User: The target is the bacterial large ribosomal subunit protein bL9, and the binder is a small designed protein. Every structure discussed here is a computed model, and every gain, loss or tie is likewise a computational estimate, not a measurement.
Target sequence: MQIILLEGMNKLGNAGEIVNVKSGYARNFLIPQKKAIIANKKNKEDLQSKMNQINANNEKKINEAKSIKDQLEGFKLRLEMEANEDGALYGTINPKHIIQEINQNFTFNLVTDNLILGSIKSTGIHSLDLRLYDNLMAKIELEVTKKN
Starting binder, the first incumbent: MPPNEFLRRKLDRYFGDEAETELAFQAFYQFFHESPGLDEEEGKREIARRLREVLPGLSEATYRLLAAIGYQYFMEGDEAEVERLIEELARQ
Trial 1 is glutamate 18 to glutamine, in helix 2. Statement: this substitution would impair recognition of the target. True?

Model: Not true, by prediction; recognition stays about steady, and the incumbent keeps Glu18. In the model, Glu18 hydrogen-bonds to the target's Asn94 and forms a salt bridge with its Lys96. Gln18 has no charge to offer Lys96 and only lightly touches Asn94. The lost charge pair is probably worth little on its own.

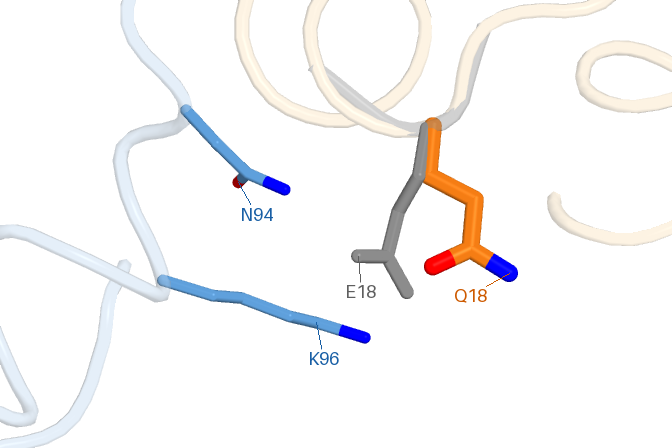
Glutamate 18 to glutamine near target Asn94 and Lys96, with the old side chain gray, the new one orange and target residues blue. The close-ups each come from a single predicted structure, whose polar contacts are dashed; the description keeps to bonds found in a majority of the models.

User: Trial 2 is phenylalanine 32 to tyrosine, also in helix 2. True or false: it would cost the binder some of its binding to the target.

Model: False, by prediction; binding is retained at about the same level, and Phe32 stays. Phe32 lies against the target's Tyr25 and Phe29. Tyr32 keeps both contacts, and its backbone now hydrogen-bonds to Tyr25. The added hydroxyl makes no recorded target contact of its own, which may be why it brings no clear benefit.

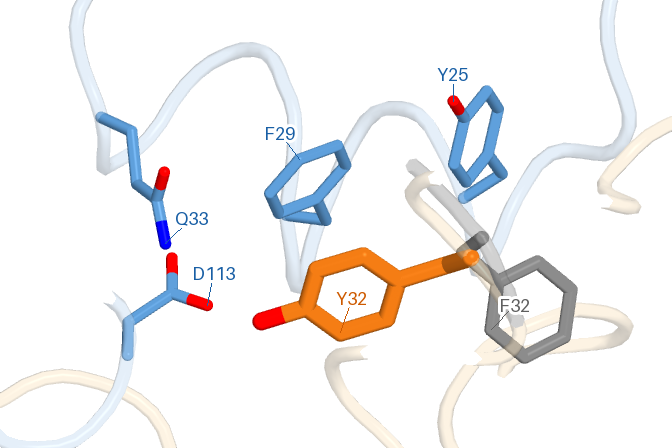
Phenylalanine 32 to tyrosine, drawn with target Tyr25, Phe29, Gln33 and Asp113.

User: Trial 3 is glutamate 22 to phenylalanine, one helical turn on from Glu18. Rate it as positive, negative or null for affinity.

Model: Null, most likely, so the incumbent is unchanged. Glu22 sits over the target's Pro95 and pairs its negative charge with Lys96. Phe22 gives up that salt bridge but still covers Pro95 and reaches Thr112, Leu115 and Leu117. Broader greasy contact plausibly makes up for the missing charge. Glu18 also loses its contacts with Asn94 and Lys96 in this model.

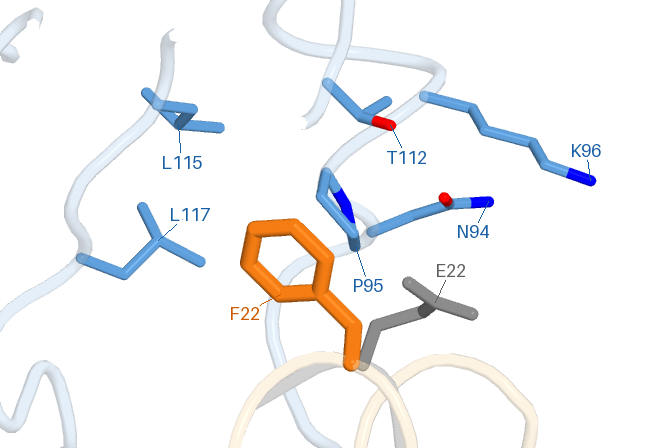
Glutamate 22 to phenylalanine, drawn with target Asn94, Pro95, Lys96, Thr112, Leu115 and Leu117.

User: Trial 4 pairs glutamate 22 to lysine with glycine 77 to lysine, the latter in the loop after helix 4. Statement: the pair would impair recognition of the target. True?

Model: True, and the predicted impairment is large, so neither substitution is carried forward. In the incumbent, Glu22 forms a salt bridge with the target's Lys96, while the backbone of Gly77 hydrogen-bonds to Arg27. The variant has no reliable modelled placement on the target, so its new contacts can't be read. Lysine at 22 would bring positive charge towards Lys96, a likely source of repulsion, but the pair doesn't show which substitution does the harm.

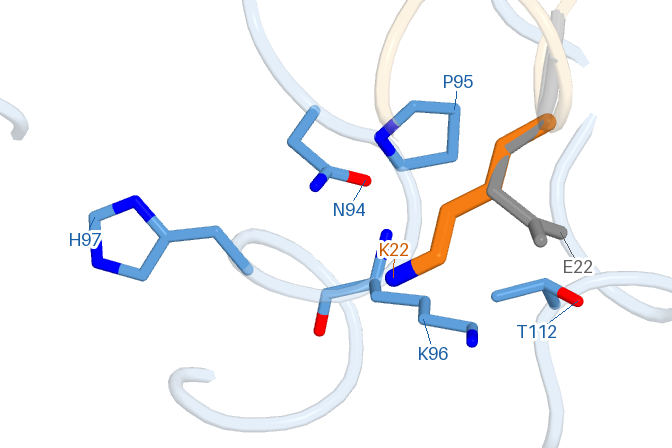
Glutamate 22 to lysine, with the variant laid onto the earlier design's pose, beside target Asn94, Pro95, Lys96, His97 and Thr112.

User: Trial 5 is phenylalanine 74 to methionine, in helix 4. True or false: it would cost the binder some of its binding to the target.

Model: False; the binder is predicted to gain binding, and Met74 joins the incumbent. Both side chains lie against the target's Asn28, and at both the backbone hydrogen-bonds to the backbone of Tyr25. With the local contacts so alike, they don't explain the improvement.

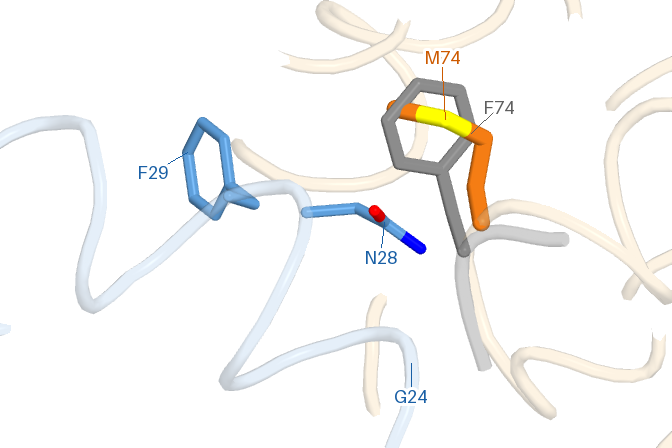
Phenylalanine 74 to methionine, drawn with target Gly24, Asn28 and Phe29.

User: Trial 6 is glutamine 30 to histidine, in helix 2. Rate it as positive, negative or null for affinity.

Model: Null, most likely, and Gln30 stays. Gln30 rests on the target's Ile116 and hydrogen-bonds to Arg131, whereas His30 makes only slight contact with Arg131. Nearby, Gln26 leaves Ile116 and Leu117 but gains a hydrogen bond to the backbone of Thr112, and Arg50 gains one to the backbone of Leu117. Those new polar contacts may offset what position 30 loses.

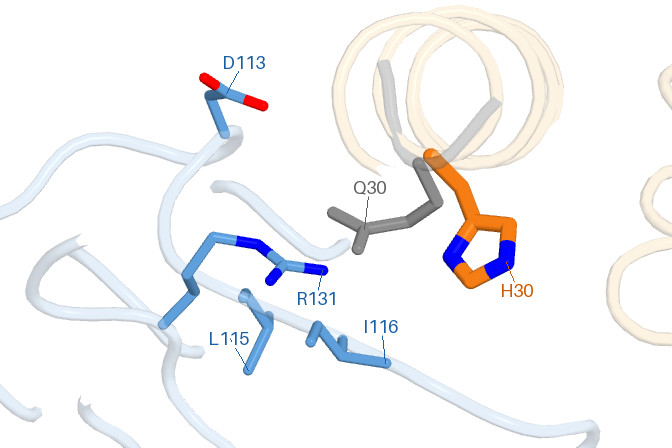
Glutamine 30 to histidine, drawn with target Asp113, Leu115, Ile116 and Arg131.

User: Trial 7 pairs asparagine 4 to leucine, in helix 1, with histidine 33 to serine, in helix 2. Statement: the pair would impair recognition of the target. True?

Model: True, recognition is predicted to be impaired, and the incumbent keeps Asn4 and His33. Asn4's side chain hydrogen-bonds to the backbone of the target's Asn28; Leu4 can't, and merely grazes that residue. His33 packs against Phe29 and Arg131 and hydrogen-bonds to Asp113, while the much smaller Ser33 leaves only faint contact with Phe29 and Arg131. Both changes remove contacts, so the loss can't be assigned to either one.

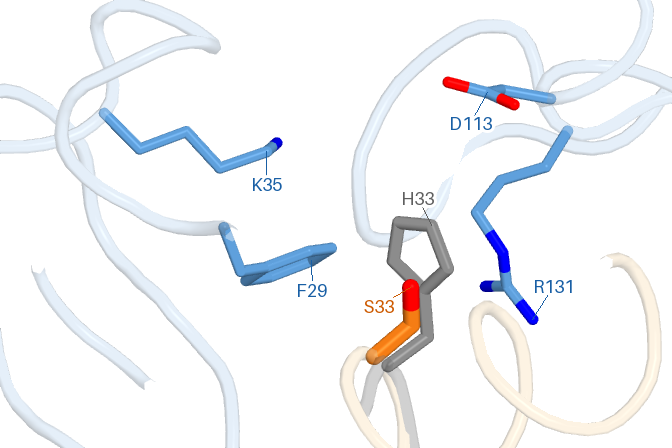
Histidine 33 to serine, drawn with target Phe29, Lys35, Asp113 and Arg131.

User: Trial 8 is glutamate 76 to isoleucine, near the end of helix 4. True or false: it would cost the binder some of its binding to the target.

Model: False, by prediction; binding is retained, though without a gain, so Glu76 stays. Glu76 forms a salt bridge with the target's Lys22. Ile76 has no charge to do so and only brushes Ser23 and Gly24. This charge pair looks dispensable.

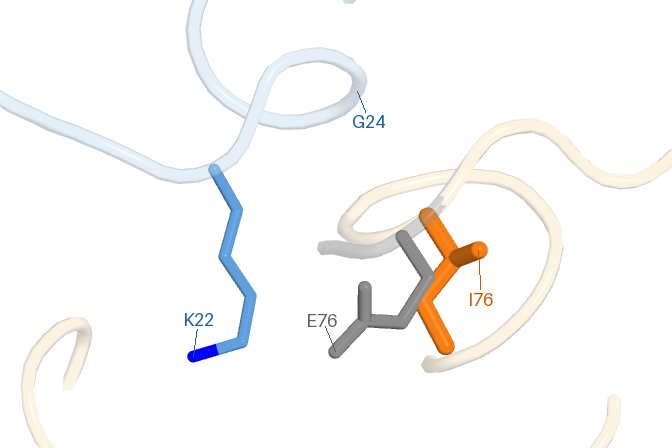
Glutamate 76 to isoleucine, drawn with target Lys22 and Gly24.

User: Trial 9 returns to position 32 with phenylalanine 32 to alanine. Rate it as positive, negative or null for affinity.

Model: Positive, most likely, and Ala32 enters the incumbent alongside Met74. Phe32 packs against the target's Tyr25 and Phe29. Ala32 keeps contact with Phe29 and the hydrogen bond from its own backbone to Tyr25, but gives up the packing on Tyr25. Elsewhere, Tyr71 gains a hydrogen bond to Lys22. A large ring seems unnecessary here, although the contacts don't show why the smaller side chain is an improvement.

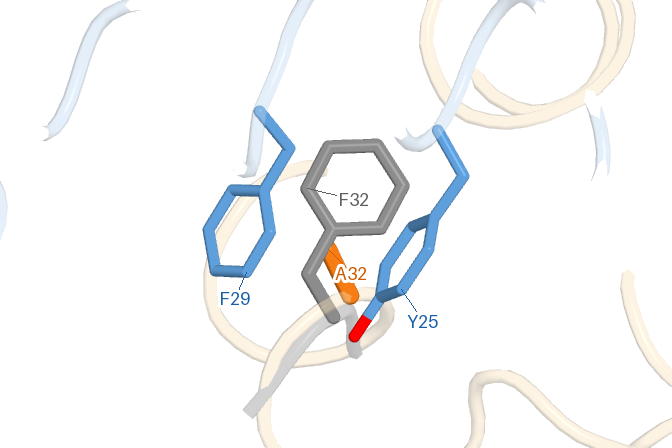
Phenylalanine 32 to alanine, drawn with target Tyr25 and Phe29.

User: Trial 10 pairs glycine 37 to aspartate, in the loop after helix 2, with tyrosine 73 to phenylalanine, in helix 4. Statement: the pair would impair recognition of the target. True?

Model: Not true; recognition is predicted to improve, and both substitutions are carried forward. Gly37 has no lasting contact with the target, while Asp37 packs against Lys11 and forms a salt bridge with it. At 73 little changes: either residue lies against Asn28 and hydrogen-bonds to it through the binder's backbone. The new pairing of opposite charges is a plausible contributor, but the two substitutions are never separated.

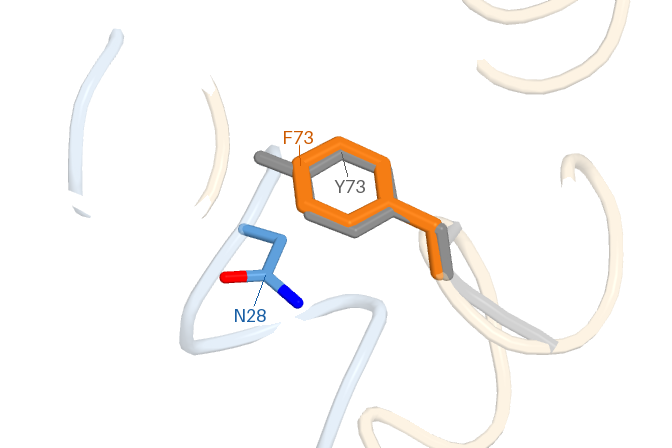
Tyrosine 73 to phenylalanine, drawn with target Asn28.

User: Trial 11 pairs glutamate 18 to glycine with glutamate 22 to arginine. True or false: the pair would cost the binder some of its binding to the target.

Model: True; a large loss of binding is predicted, and the incumbent keeps both glutamates. Glu18 hydrogen-bonds to the target's Asn94, and both glutamates form salt bridges with Lys96. Gly18 has no side chain to reach either residue, and Arg22 keeps only the packing on Pro95. Swapping negative charge for positive beside Lys96 is probably unfavorable, though the shares of the two substitutions remain unknown.

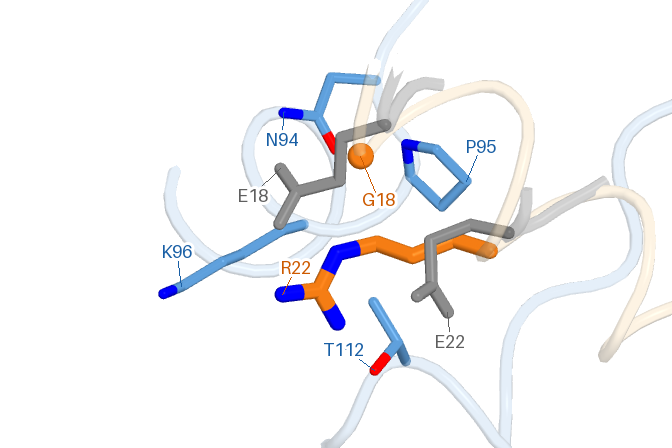
Glutamate 22 to arginine and glutamate 18 to glycine, drawn with target Asn94, Pro95, Lys96 and Thr112.

User: Trial 12 pairs asparagine 4 to glutamine with methionine 74 back to phenylalanine. Rate the pair as positive, negative or null for affinity.

Model: Null, most likely, so Asn4 and Met74 remain. In the current incumbent Asn4 has no lasting target contact; Gln4's side chain hydrogen-bonds to the backbone of Asn28. Phe74 keeps the backbone pairing with Tyr25 that Met74 has, and adds packing on Asn28 and Phe29. These extra contacts bring no clear predicted advantage, and the contacts don't say why.

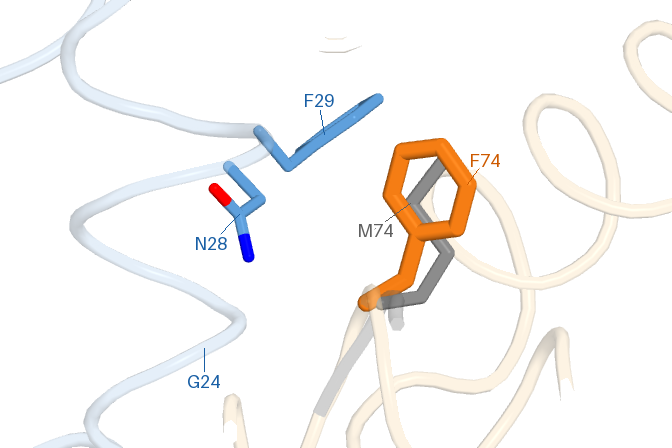
Methionine 74 to phenylalanine, drawn with target Gly24, Asn28 and Phe29.

User: Trial 13 takes asparagine 4 to glutamine alone. Statement: this substitution would impair recognition of the target. True?

Model: Not true, by prediction; recognition stays about steady, and Asn4 is kept. Neither Asn4 nor Gln4 holds a lasting contact with the target here. Two polar side chains, both largely idle at the interface, would be expected to behave alike.

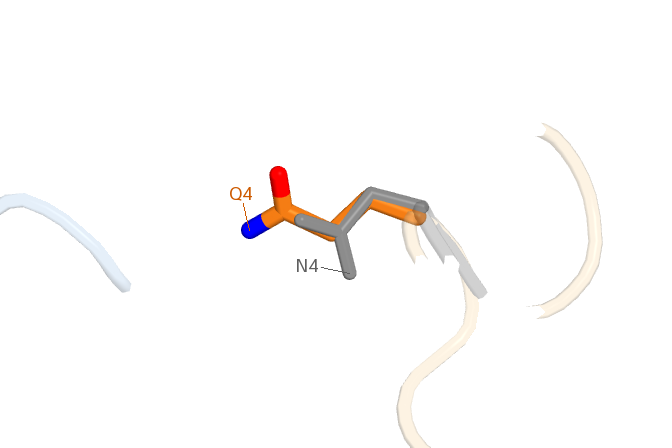
Asparagine 4 to glutamine, where no target residue is close enough to be drawn.

User: Trial 14 is tyrosine 29 to lysine, in the middle of helix 2. True or false: it would cost the binder some of its binding to the target.

Model: True, binding is predicted to be lost, so Tyr29 stays. Tyr29 packs against the target's Phe29 and Asp113. Lys29 gains a salt bridge with Asp113 but loses the contact with Phe29, and the binder's His33 loses its hydrogen bond to Asp113. The new charge pair probably doesn't repay the loss of an aromatic side chain beside Phe29.

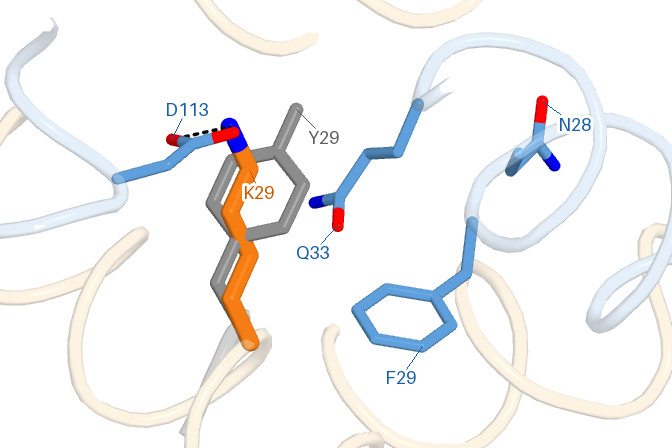
Tyrosine 29 to lysine, drawn with target Asn28, Phe29, Gln33 and Asp113.

User: Trial 15 is glycine 77 to threonine. Rate it as positive, negative or null for affinity.

Model: Negative, most likely, and Gly77 is retained. Gly77 lightly touches the target's Gly24, Arg27 and Asn28; Thr77 lightly touches Ser23, Gly24 and Arg27. The neighbors shift more: Glu76 loses its backbone pairing with Gly24, and Phe73 no longer packs on Asn28. The added bulk may disturb this close stretch of the interface.

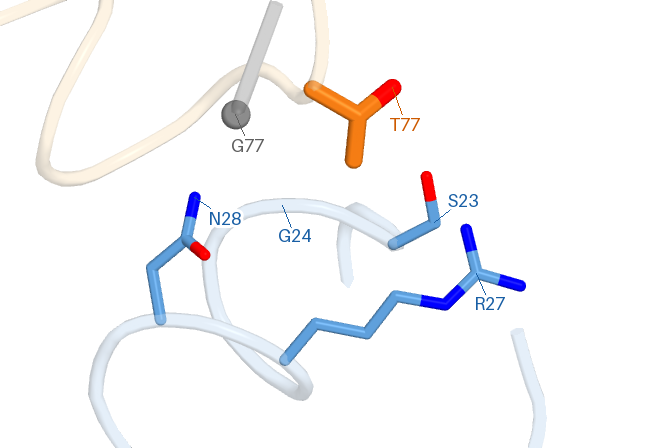
Glycine 77 to threonine, drawn with target Ser23, Gly24, Arg27 and Asn28.

User: Trial 16 is glutamine 26 to alanine, in helix 2. Statement: this substitution would impair recognition of the target. True?

Model: Not true, by prediction; recognition stays about steady, with Gln26 kept. Gln26 packs on the target's Ile116 and Leu117, and its side chain hydrogen-bonds to the backbone of Leu117. Ala26 is too short to keep any of this, so these contacts seem to contribute little.

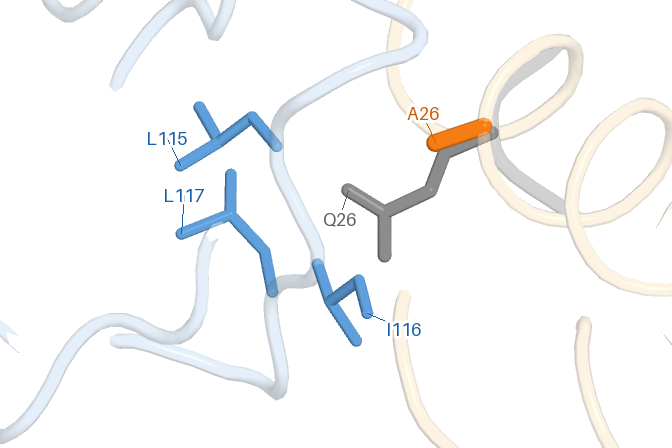
Glutamine 26 to alanine, drawn with target Leu115, Ile116 and Leu117.

User: Trial 17 pairs tyrosine 29 to lysine with glutamate 34 to aspartate. True or false: the pair would cost the binder some of its binding to the target.

Model: True, binding is predicted to be lost, and the incumbent stands. Lys29 again trades contact with the target's Phe29 for a salt bridge with Asp113. Asp34, still negatively charged, keeps Glu34's salt bridge with Arg131 and its backbone hydrogen bond to Lys11. Since lysine 29 alone is also predicted to be worse, it may account for the result, but aspartate 34 is not tested alone.

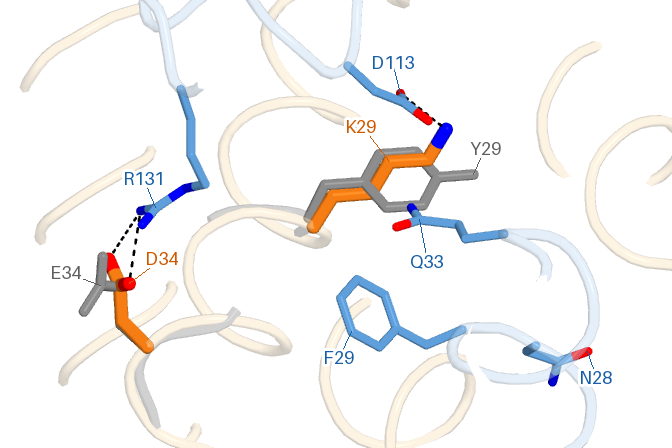
Tyrosine 29 to lysine and glutamate 34 to aspartate, drawn with target Asn28, Phe29, Gln33, Asp113 and Arg131.

User: Trial 18 takes methionine 74 to phenylalanine alone. Rate it as positive, negative or null for affinity.

Model: Null, most likely, so Met74 stays. Phe74 preserves the backbone pairing with the target's Tyr25 and adds packing on Asn28, without a clear predicted benefit. Methionine's earlier advantage therefore doesn't show up as a loss when phenylalanine returns in this later design. The preference may depend on the surrounding sequence.

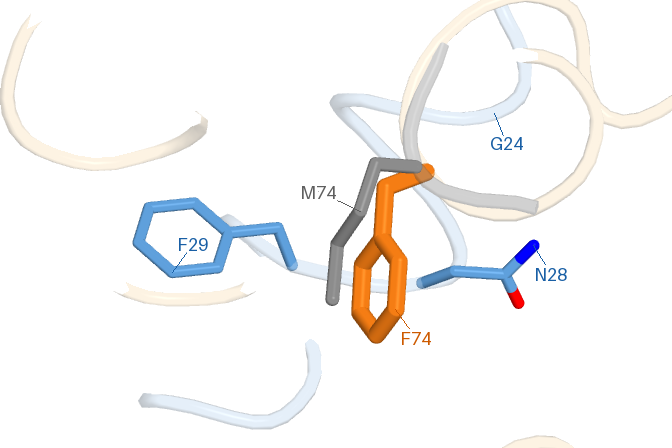
Methionine 74 to phenylalanine, drawn with target Gly24, Asn28 and Phe29.

User: Which design stands at the end, and what does this target want from a binder?

Model: The overall best carries Ala32, Asp37, Phe73 and Met74, and is predicted to be far better than the starting design.
Final binder: MPPNEFLRRKLDRYFGDEAETELAFQAFYQFAHESPDLDEEEGKREIARRLREVLPGLSEATYRLLAAIGYQFMMEGDEAEVERLIEELARQ

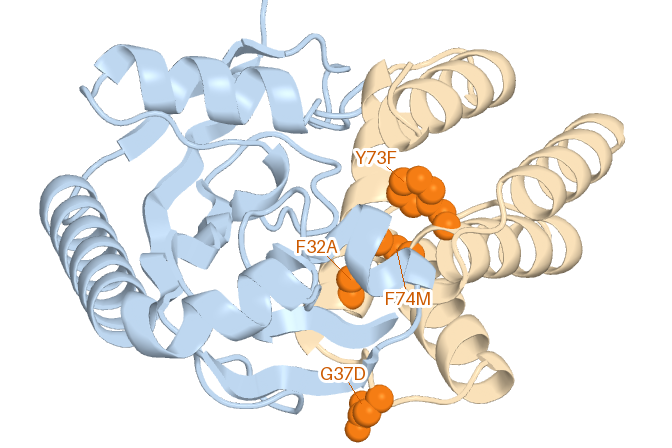
The whole final complex, with the target pale blue, the binder pale orange and the side chains that differ from the start shown as orange spheres.

User: And the lessons, position by position?

Model: The predictions favor a helix 2 that sets an aromatic side chain at binder position 29 against the target's Phe29. Lysine there is predicted to be worse even though it pairs with Asp113. Position 32, close by, favors small alanine over phenylalanine, while tyrosine offers no clear gain.

Near the target's Lys96, position 22 suits glutamate, and phenylalanine is tolerated. Positive charge is best avoided: lysine and arginine each appear in a pair with a large predicted loss, though neither is tested alone. At 18, glutamine does about as well as glutamate; glycine is seen only in one of those losing pairs.

Aspartate at 37 can pair with the target's Lys11, but its benefit is not separated from that of phenylalanine 73. Position 74 accepts methionine or phenylalanine, both of which keep the backbone pairing with Tyr25. Glycine is favored at 77, where threonine alone is predicted to be worse. Histidine at 33 looks worth keeping for its contacts with Phe29, Arg131 and Asp113, although serine is tried only together with leucine 4.

Other positions are more forgiving: glutamine at 4, alanine at 26, histidine at 30 and isoleucine at 76 all leave predicted binding about the same. A visible contact is therefore not proof of a valuable one. The predictions favor protecting the aromatic contact at 29, the open glycine at 77 and the negative or greasy character at 22 before adding new polar contacts elsewhere.